The target was a bacterial transcriptional regulator of the Lrp/AsnC family.

Target sequence: MDRTDFEIIRHLQNNGRISNKTLAAEVGLAPSTCFERVKHLNDAGVIRGIHADIGLEFFGIGVQAMYFVGLSQHSREIVEKFQHDIEQIPEVRSIYLVSGQHDFLIHVAVKDTTHLRNLALDSFTLRPEVTRFETVIIFDHSRKFDLPNYSG

Starting minibinder sequence: GPETPEEKARQKELGKEIKPLMKEIRKLLEKAERILRETGDKEEVRRIIDQIFKLIDENLEVMKEYFKDDKDPLSFIINKIIELSAELSN

Folding the sequences together gives this model.
Amino acid sequence: MDRTDFEIIRHLQNNGRISNKTLAAEVGLAPSTCFERVKHLNDAGVIRGIHADIGLEFFGIGVQAMYFVGLSQHSREIVEKFQHDIEQIPEVRSIYLVSGQHDFLIHVAVKDTTHLRNLALDSFTLRPEVTRFETVIIFDHSRKFDLPNYSG
Amino acid sequence: GPETPEEKARQKELGKEIKPLMKEIRKLLEKAERILRETGDKEEVRRIIDQIFKLIDENLEVMKEYFKDDKDPLSFIINKIIELSAELSN
């Protein structure tokens, strides 16, 4: 990737619906050249997707939380099965395999605290492999889309 | 940022409502723990737990505003109740 490719990515990170005409103008390319560069970034797997950022309140989501989960055993089979199972849970937004006293951080989005408790029981604490379980309520979060470029 | 005088006044106003509510929730939690320890009456304990979550859910936005700068008390109560709920399932 060259400097122009990184400028294309910077614009797309901030506006995934930017028109090719506008993008080309912003980075100083002919429209056809910009189109081919964006196509190459997609085909190479540099751009992995474009998604809407949706206001959760419009879906009746009143509570977000992070579950901290520790497993009894760390065999590959147990960890992979657990991860596969929780990936199927609709309330689960993100899954992080981590170091430390817990094995997973799991971001969930639910209707209310009653739902949070029921999800915790039904999908986590009743599992025999789960030996540590804590939750914290997420009061607010912010997300930045621009990536720092360390590739030199 | 630094808390303004208006924010301090709002917190004091919220505290008039939220502090008694948290005291009631702690008393309900202590009652549920005592009943489970002394009688093992899981159905009464579940009923109390449901009552606590109903109180939290009915006041959740006000609680989030009040605990904005000190979130530990709400997280502690929720974690404690989830732990107690898991004990009922065993």
């Amino acid at each position: 990737m060259d400097r122009t490719d990184f400028e294309i990515i910077r614009h797309l990170q901030n506006n995934g619906r930017i028109s090719n005409k506008t993008l080309a103008a912003e980075v100083g390319l002919a429209p056809s050249t910009c189109f081919e560069r964006v196509k190459h970034l997609n085909d190479a797997g540099v751009i992995r997707g474009i998604h809407a950022d949706i206001g959760l309140e419009f879906f009746g989501i009143g509570v977000q939380a992070m579950y901290f989960v520790g497993l009894s055993q760390h065999s590959r089979e147990i960890v992979e099965k657990f991860q596969h199972d929780i990936e199927q849970i609709p309330e689960v937004r993100s899954i992080y395999l981590v170091s430390g006293q817990h094995d997973f951080l799991i971001h969930v989005a639910v209707k209310d605290t009653t739902h949070l408790r029921n999800l915790a029981l039904d999908s986590f604490t009743l599992r025999p492999e789960v030996t540590r379980f804590e939750t914290v309520i997420i009061f607010d979060h912010s997300r930045k889309f621009d990536l720092p470029n360390y590739s030199g | 940022g630094p808390e303004t005088p208006e924010e301090k006044a709002r917190q004091k106003e919220l505290g008039k409502e939220i502090k008694p509510l948290m005291k009631e929730i702690r008393k309900l939690l202590e009652k549920a723990e005592r009943i489970l320890r002394e009688t093992g009456d899981k159905e009464e304990v579940r009923r109390i737990i449901d009552q606590i979550f109903k109180l939290i859910d009915e006041n959740l936005e006000v609680m989030k505003e009040y605990f904005k700068d000190d979130k530990d008390p709400l997280s502690f109560i929720i974690n404690k109740i989830i732990e107690l709920s898991a004990e009922l399932s065993n």

All structures and changes in binding described here were predicted by computation, and none was measured.

## Design 1: Asp57, Leu60, Lys71 and Ile78

The binder received Asp57→Lys and Leu60→Val in helix 2, with Lys71→Ala and Ile78→Arg in helix 3. Asp57 had hydrogen-bonded to target Thr113 and Thr114, close to the like-charged Asp112. The other three had rested against target Thr113, Phe139 and Ile137, respectively.

The edits were expected to reduce affinity greatly, and the starting sequence remained the working design. No reliable bound arrangement emerged, so any explanation was tentative, but lysine could not have accepted the aspartate's hydrogen bonds.

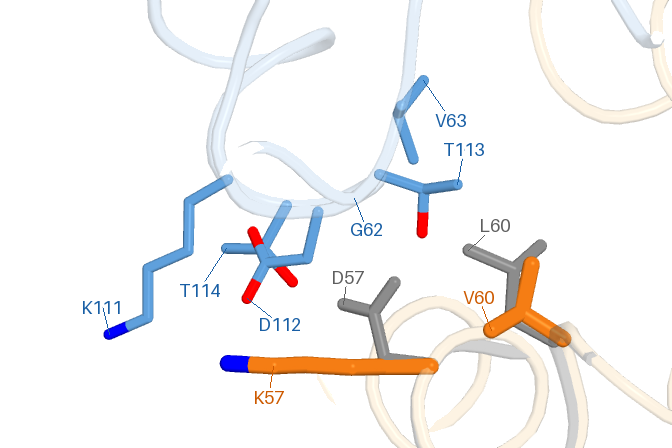
Asp57→Lys and Leu60→Val near target Asp112, Thr113 and Thr114, overlaid on the earlier design's pose, with old side chains gray, new ones orange and target residues blue. Throughout, dashed lines are the polar contacts of just the one model drawn; the description keeps to bonds found in a majority of the models.

## Design 2: Leu60, Glu61, Lys64 and Ile78

This design combined Leu60→Lys, Glu61→Gln, Lys64→His and Ile78→Val. In that order, the original residues had met target Thr113, Gly62 (faintly), Phe139 and Ile137.

A large reduction in affinity was again expected, and the edits were discarded. The binder could not be placed with confidence. A charge at 60 or a shorter side chain at 78 may have weakened nonpolar packing.

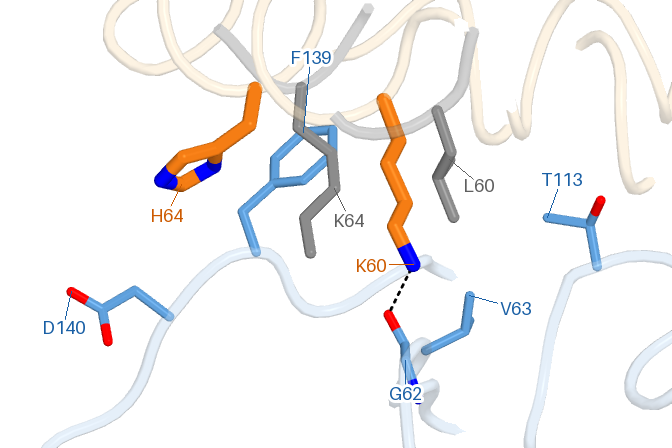
Leu60→Lys and Lys64→His with target Gly62, Val63, Thr113 and Phe139.

## Design 3: Leu60, Ser75, Asn79 and Ser89

The edits were Leu60→Tyr, Ser75→Tyr, Asn79→Ala and Ser89→Ile. Leu60 had lain against target Thr113, Ser75 had grazed Val136 and Ile137, Asn79 had hydrogen-bonded to the Thr135 backbone, and Ser89 had touched Leu126.

The combination was expected to reduce affinity and was not kept. Tyr60, Tyr75 and Ile89 added packing against target Val63, Thr135 and Leu121, respectively, but Ala79 lost the backbone bond. Binder Ile82 also shifted from target Ala120 and Phe133 toward Thr135, and binder Phe67 left target Phe139. These losses may have outweighed the gains.

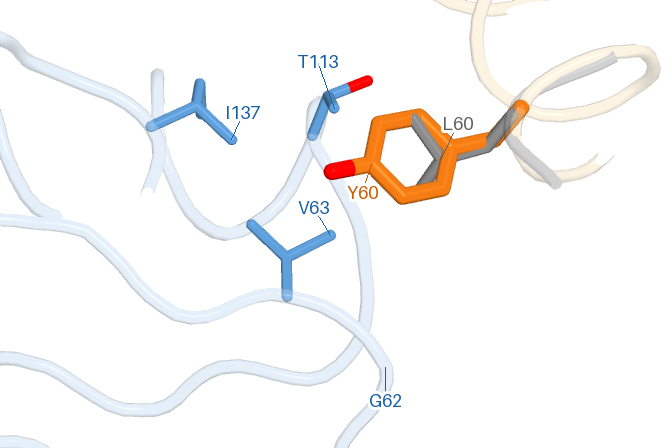
Leu60→Tyr with target Gly62, Val63, Thr113 and Ile137.

## Design 4: Leu60 and Ser75

Leu60→Trp and Ser75→Asp replaced the leucine beside target Thr113 and the serine at the edge of Val136 and Ile137.

The pair was expected to enhance affinity and became the working design. Trp60 packed against target Val63, Thr113 and Ile137 and hydrogen-bonded to the Gly62 backbone, while Asp75 stayed peripheral. Although neither edit was tested alone, the contacts suggested that the indole suited this site, offering a broad nonpolar face and an NH donor.

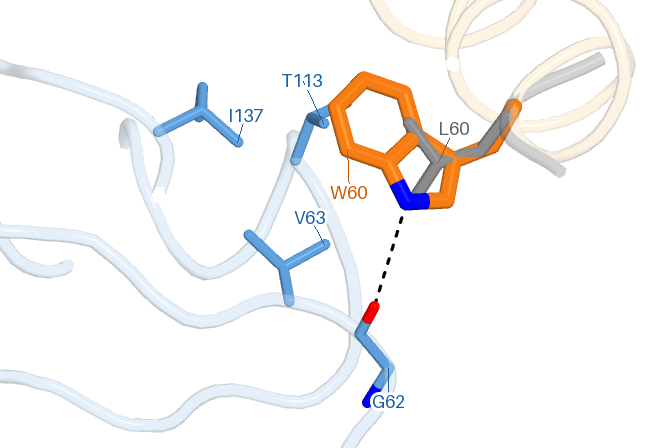
Leu60→Trp with target Gly62, Val63, Thr113 and Ile137.

## Design 5: Asp57

Asp57→Asn removed a charge near target Asp112. The aspartate had hydrogen-bonded to both the side chains and the backbone of target Thr113 and Thr114.

This edit alone was expected to reduce affinity sharply and was rejected. Asn57 lost the bond to the target's Thr114 backbone while keeping the others. The threonines begin a helix, where exposed backbone NH groups favor a carboxylate, and this benefit apparently exceeded any repulsion from Asp112.

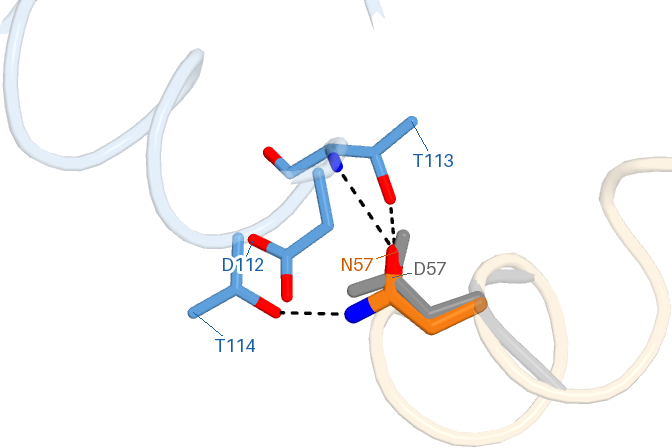
Asp57→Asn with target Asp112, Thr113 and Thr114.

## Design 6: Asp50 and Leu74

Asp50→Trp was paired with Leu74→Met. Asp50 had formed a salt bridge with target Arg117, and Leu74 had contacted Phe139.

Affinity was expected to fall steeply, so neither was retained. Met74 still met target Phe139, whereas Trp50 found no stable partner, making the lost salt bridge the likelier cause.

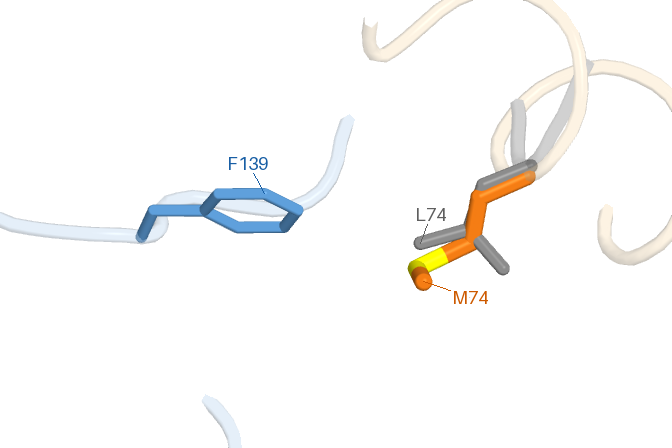
Leu74→Met with target Phe139.

## Design 7: Lys71, Asp75, Asn79 and Ser85

Helix 3 received Lys71→Tyr, Asp75→Asn, Asn79→Thr and Ser85→Ile. Lys71 had touched target Phe139, Asp75 had brushed Val136 and Ile137, Asn79 had bonded to the Thr135 backbone, and Ser85 had rested on Leu121.

The set was expected to reduce affinity substantially and was dropped. Tyr71 kept its contact, Asn75 bonded to the target's Ile137 backbone, and Ile85 reached target Arg117. Thr79, however, lost the Thr135 bond. As in design 3, this suggested a need for asparagine's longer amide, though other edits could have contributed.

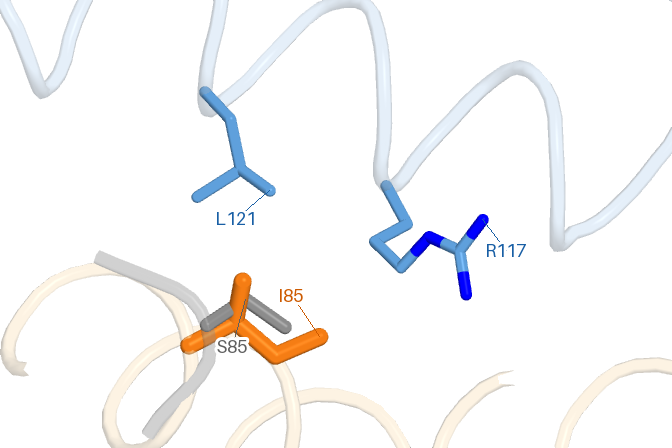
Ser85→Ile with target Arg117 and Leu121.

## Design 8: Ser85

Ser85→Glu was made alone, at a position contacting target Leu121.

An enhancement of affinity was expected, and Glu85 entered the working design. It kept that contact and formed a salt bridge with target Arg117, which binder Ile82 ceased to touch. Glutamate's length probably let it lie along the leucine while presenting its charge to the arginine.

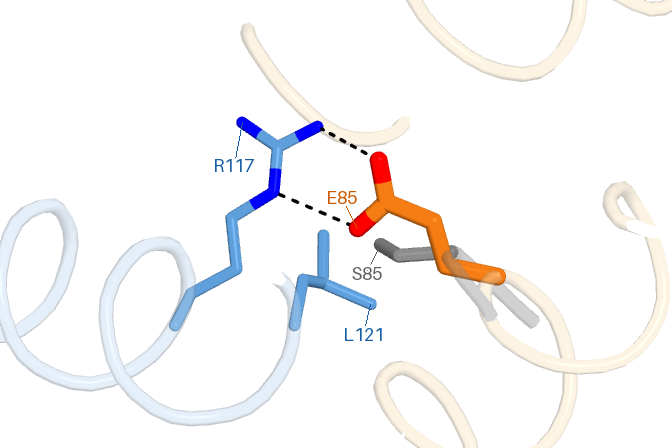
Ser85→Glu with target Arg117 and Leu121.

## Design 9: Arg46

Arg46→Lys altered a residue in marginal contact with target Arg117.

Affinity was expected to stay about the same, and Arg46 was retained. Lysine preserved both the charge and the faint contact, which probably explained the similarity.

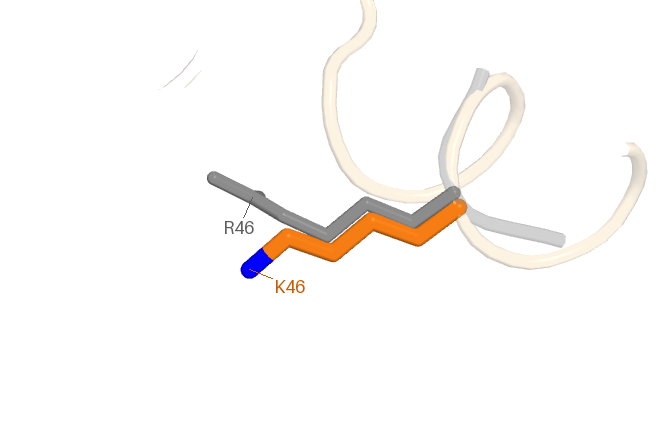
Arg46→Lys, with no target residue close enough to draw.

## Design 10: Lys64, Ile81, Ala86 and Ser89

Lys64→Arg, Ile81→Leu, Ala86→Ile and Ser89→Asn were introduced together. Lys64 had met target Phe139, Ala86 had touched Thr125, and Ser89 had skimmed Leu126; Ile81 had no steady partner.

Little change in affinity was expected, and the working design stood. The new residues largely repeated the old contacts, although binder Ile82 lost target Ala120. The extra bulk at 86 brought no new partner.

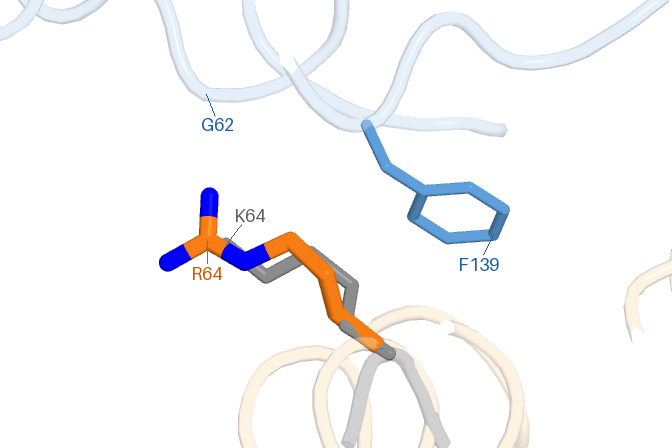
Lys64→Arg with target Gly62 and Phe139.

## Design 11: Glu44

Glu44→Lys reversed a charge at a helix 2 position without lasting target contact.

The edit was expected to leave affinity essentially unchanged and was not adopted. Lys44 also made no steady contact, so its charge was probably too remote to matter.

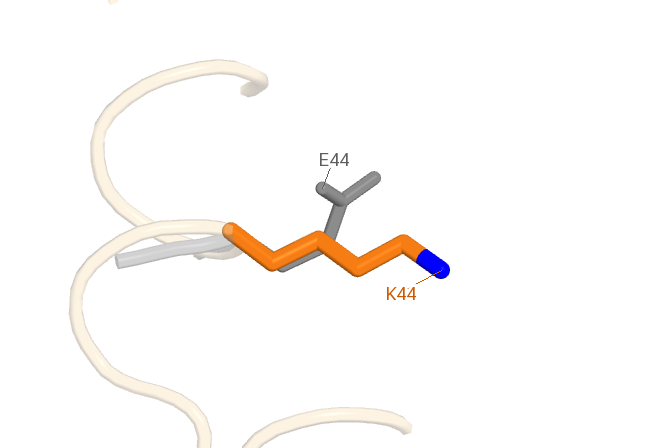
Glu44→Lys, with no target residue within drawing range.

## Design 12: Lys64

Lys64→Ala shortened a side chain lying against target Phe139.

No appreciable effect on affinity was expected, and lysine stayed. Ala64 still touched that ring and binder Lys68 joined it, suggesting that a long side chain at 64 was dispensable.

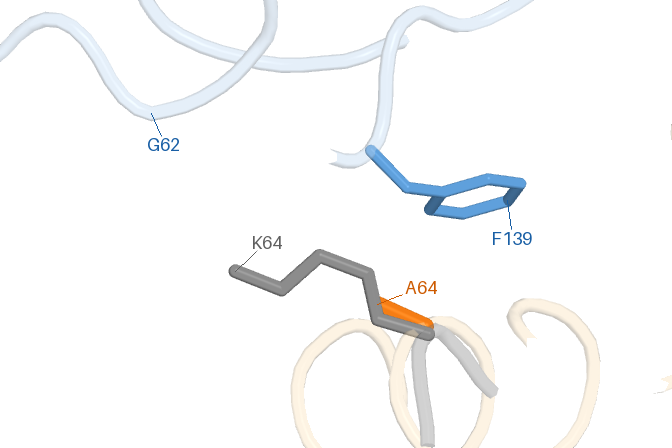
Lys64→Ala with target Gly62 and Phe139.

## Design 13: Leu36, Val45, Ala86 and Asn90

The edits were Leu36→Phe, Val45→Ala, Ala86→Thr and Asn90→Gln. Of the original residues, only Ala86 had steadily contacted the target, at Thr125.

Together they were expected to enhance affinity, and all were carried forward. Thr86 added a hydrogen bond to target Thr125, Gln90 grazed Thr125 and Leu126, and Phe36 and Ala45 stayed off the interface. Binder Asn79 and Ser89 gained packing against target Glu134 and Leu126, respectively. The Thr86 hydroxyl offered a plausible explanation, but its contribution was not isolated.

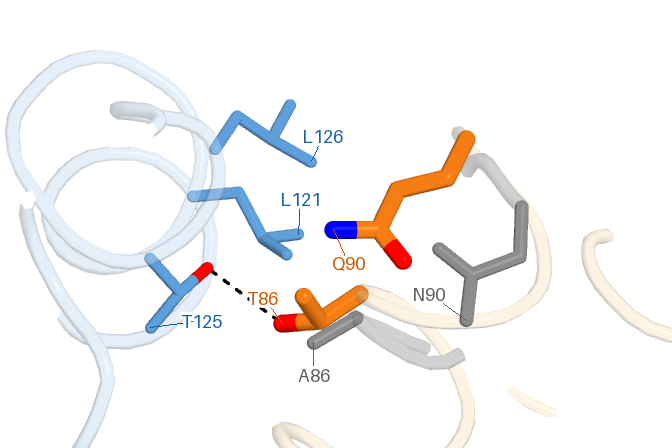
Ala86→Thr and Asn90→Gln with target Leu121, Thr125 and Leu126.

## Design 14: Ile77

Ile77→Leu changed a helix 3 residue that had no regular contact with the target.

Expected affinity hardly moved, and the edit was set aside. Leu77 likewise lacked a target partner, as suited a conservative exchange outside the interface.

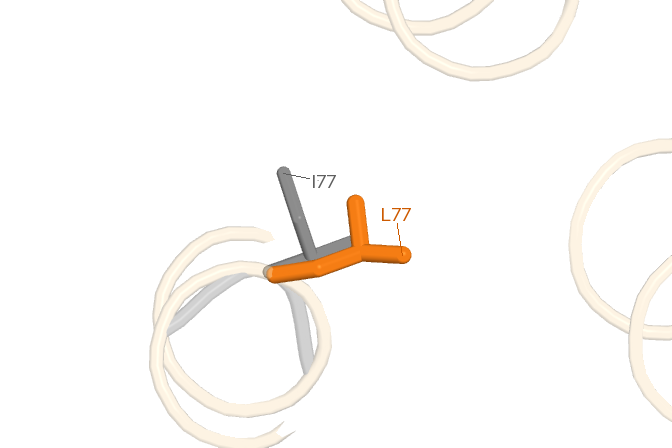
Ile77→Leu, with no target residue near enough to show.

## Design 15: Lys64

Lys64→Ala, beside target Phe139, was tested on the updated working design.

It was again expected to be neutral for affinity and was not kept. Ala64 held the contact, while binder Lys68 gained the ring and Leu74 lost it. Packing around target Phe139 thus appeared adaptable.

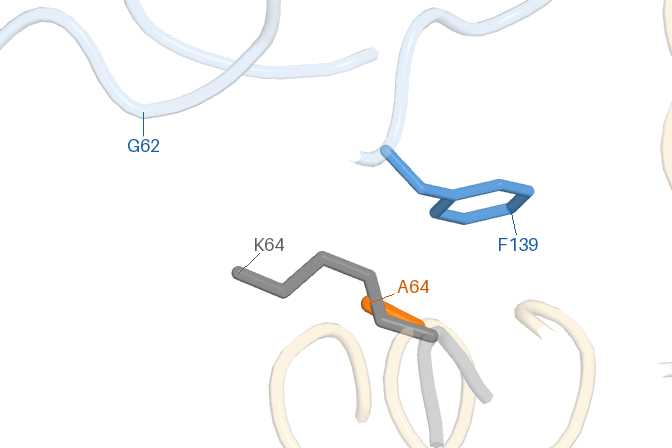
Lys64→Ala beside target Gly62 and Phe139.

## Design 16: Arg46, Ile56, Ile82 and Gln90

This design carried Arg46→Leu, Ile56→Glu, Ile82→Val and Gln90→Phe. Ile56 had packed against target Thr113, and Ile82 against Ala120 and Phe133. Arg46 had only brushed target Arg117, as Gln90 had Thr125 and Leu126.

The edits were expected to reduce affinity severely and were abandoned. Phe90 settled against target Leu126, but Leu46 lost contact, Glu56 scarcely reached Thr113, and Val82 no longer met Ala120. Thinner nonpolar packing and a new charge at 56 were both possible causes.

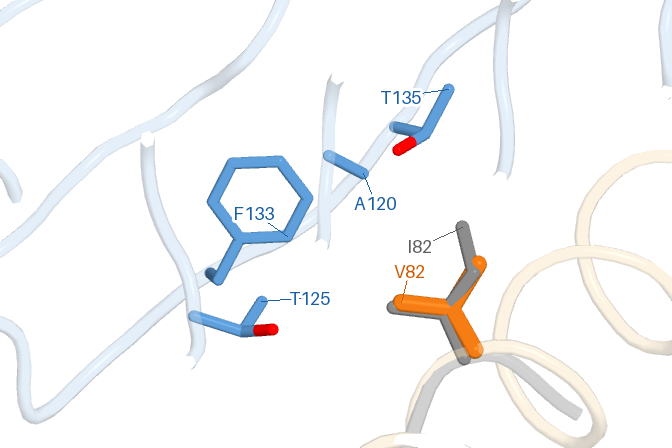
Ile82→Val with target Ala120, Thr125, Phe133 and Thr135.

## Design 17: Glu44

Glu44→Lys was revisited, with the glutamate still lacking a target partner.

Affinity was expected to remain comparable, and Glu44 stayed. The lysine again formed no lasting contact, consistent with a position outside the binding surface.

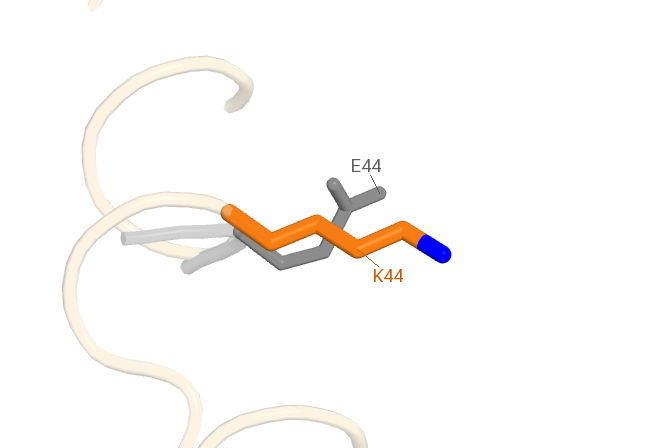
Glu44→Lys, shown without target residues because none is close enough.

## Design 18: Ile49, Phe53, Asp57 and Lys64

Helix 2 received Ile49→Val, Phe53→Tyr, Asp57→Ala and Lys64→Ile. Ile49 had touched target Arg117, Phe53 had covered Thr113, Thr114 and Arg117, Asp57 had bonded to both threonines, and Lys64 had met Phe139.

A large drop in affinity was expected, leaving the working design unchanged. Ile64 kept its contact, but Val49 receded, Tyr53 lost target Thr114, and Ala57 made no hydrogen bonds. Binder Trp60 also lost its bond to target Gly62. Given design 5, removing the aspartate probably accounted for much of the decline.

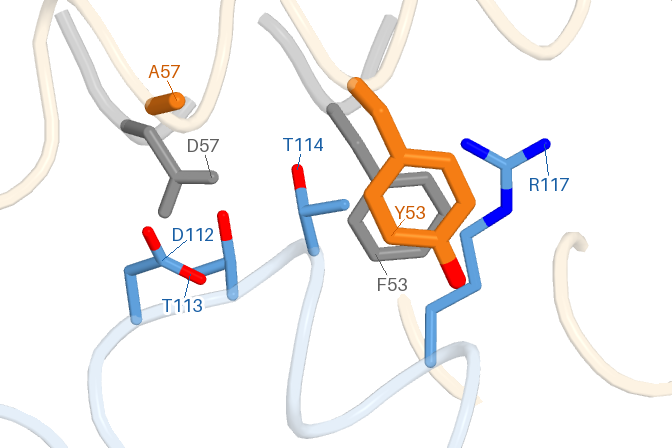
Asp57→Ala and Phe53→Tyr with target Asp112, Thr113, Thr114 and Arg117.

## The resulting binder and the target's preferences

Design 13 was the best overall, with a confidently modelled interface and much higher expected affinity than the start. It carried Leu36→Phe, Val45→Ala, Leu60→Trp, Ser75→Asp, Ser85→Glu, Ala86→Thr and Asn90→Gln.

Final sequence: GPETPEEKARQKELGKEIKPLMKEIRKLLEKAERIFRETGDKEEARRIIDQIFKLIDENWEVMKEYFKDDKDPLDFIINKIIELETELSQ

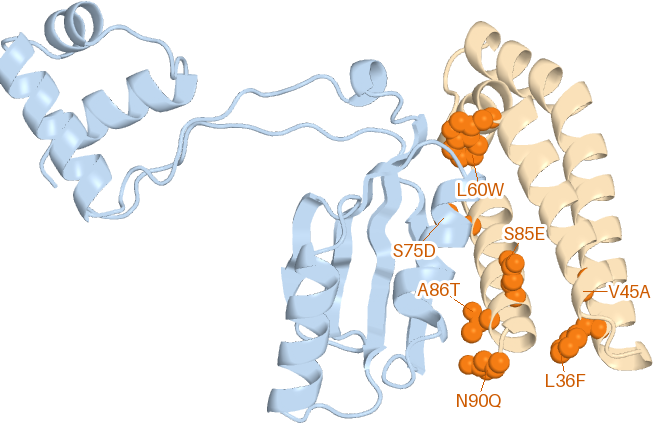
The whole final complex, with the target pale blue, the binder pale orange and side chains that differ from the start as orange spheres.

The predictions favored carboxylates at binder position 57, facing target Thr113 and Thr114, and at 50 and 85, flanking target Arg117. Single edits supported Asp57 and Glu85, whereas the other preferences rested on combined edits and contacts.

Around these charges, the predictions favored binder Trp60 against target Gly62, Val63 and Ile137, Asn79 at the target's Thr135 backbone, and a hydroxyl at 86 beside target Thr125. Nonpolar binder side chains at 49, 53, 56, 78 and 82 completed the packing, while positions 44, 46, 64 and 77 tolerated the substitutions tried. The changes to avoid, on these predictions, were removing the charge at 50 or 57, losing the amide at 79, and shrinking or charging the nonpolar contact residues.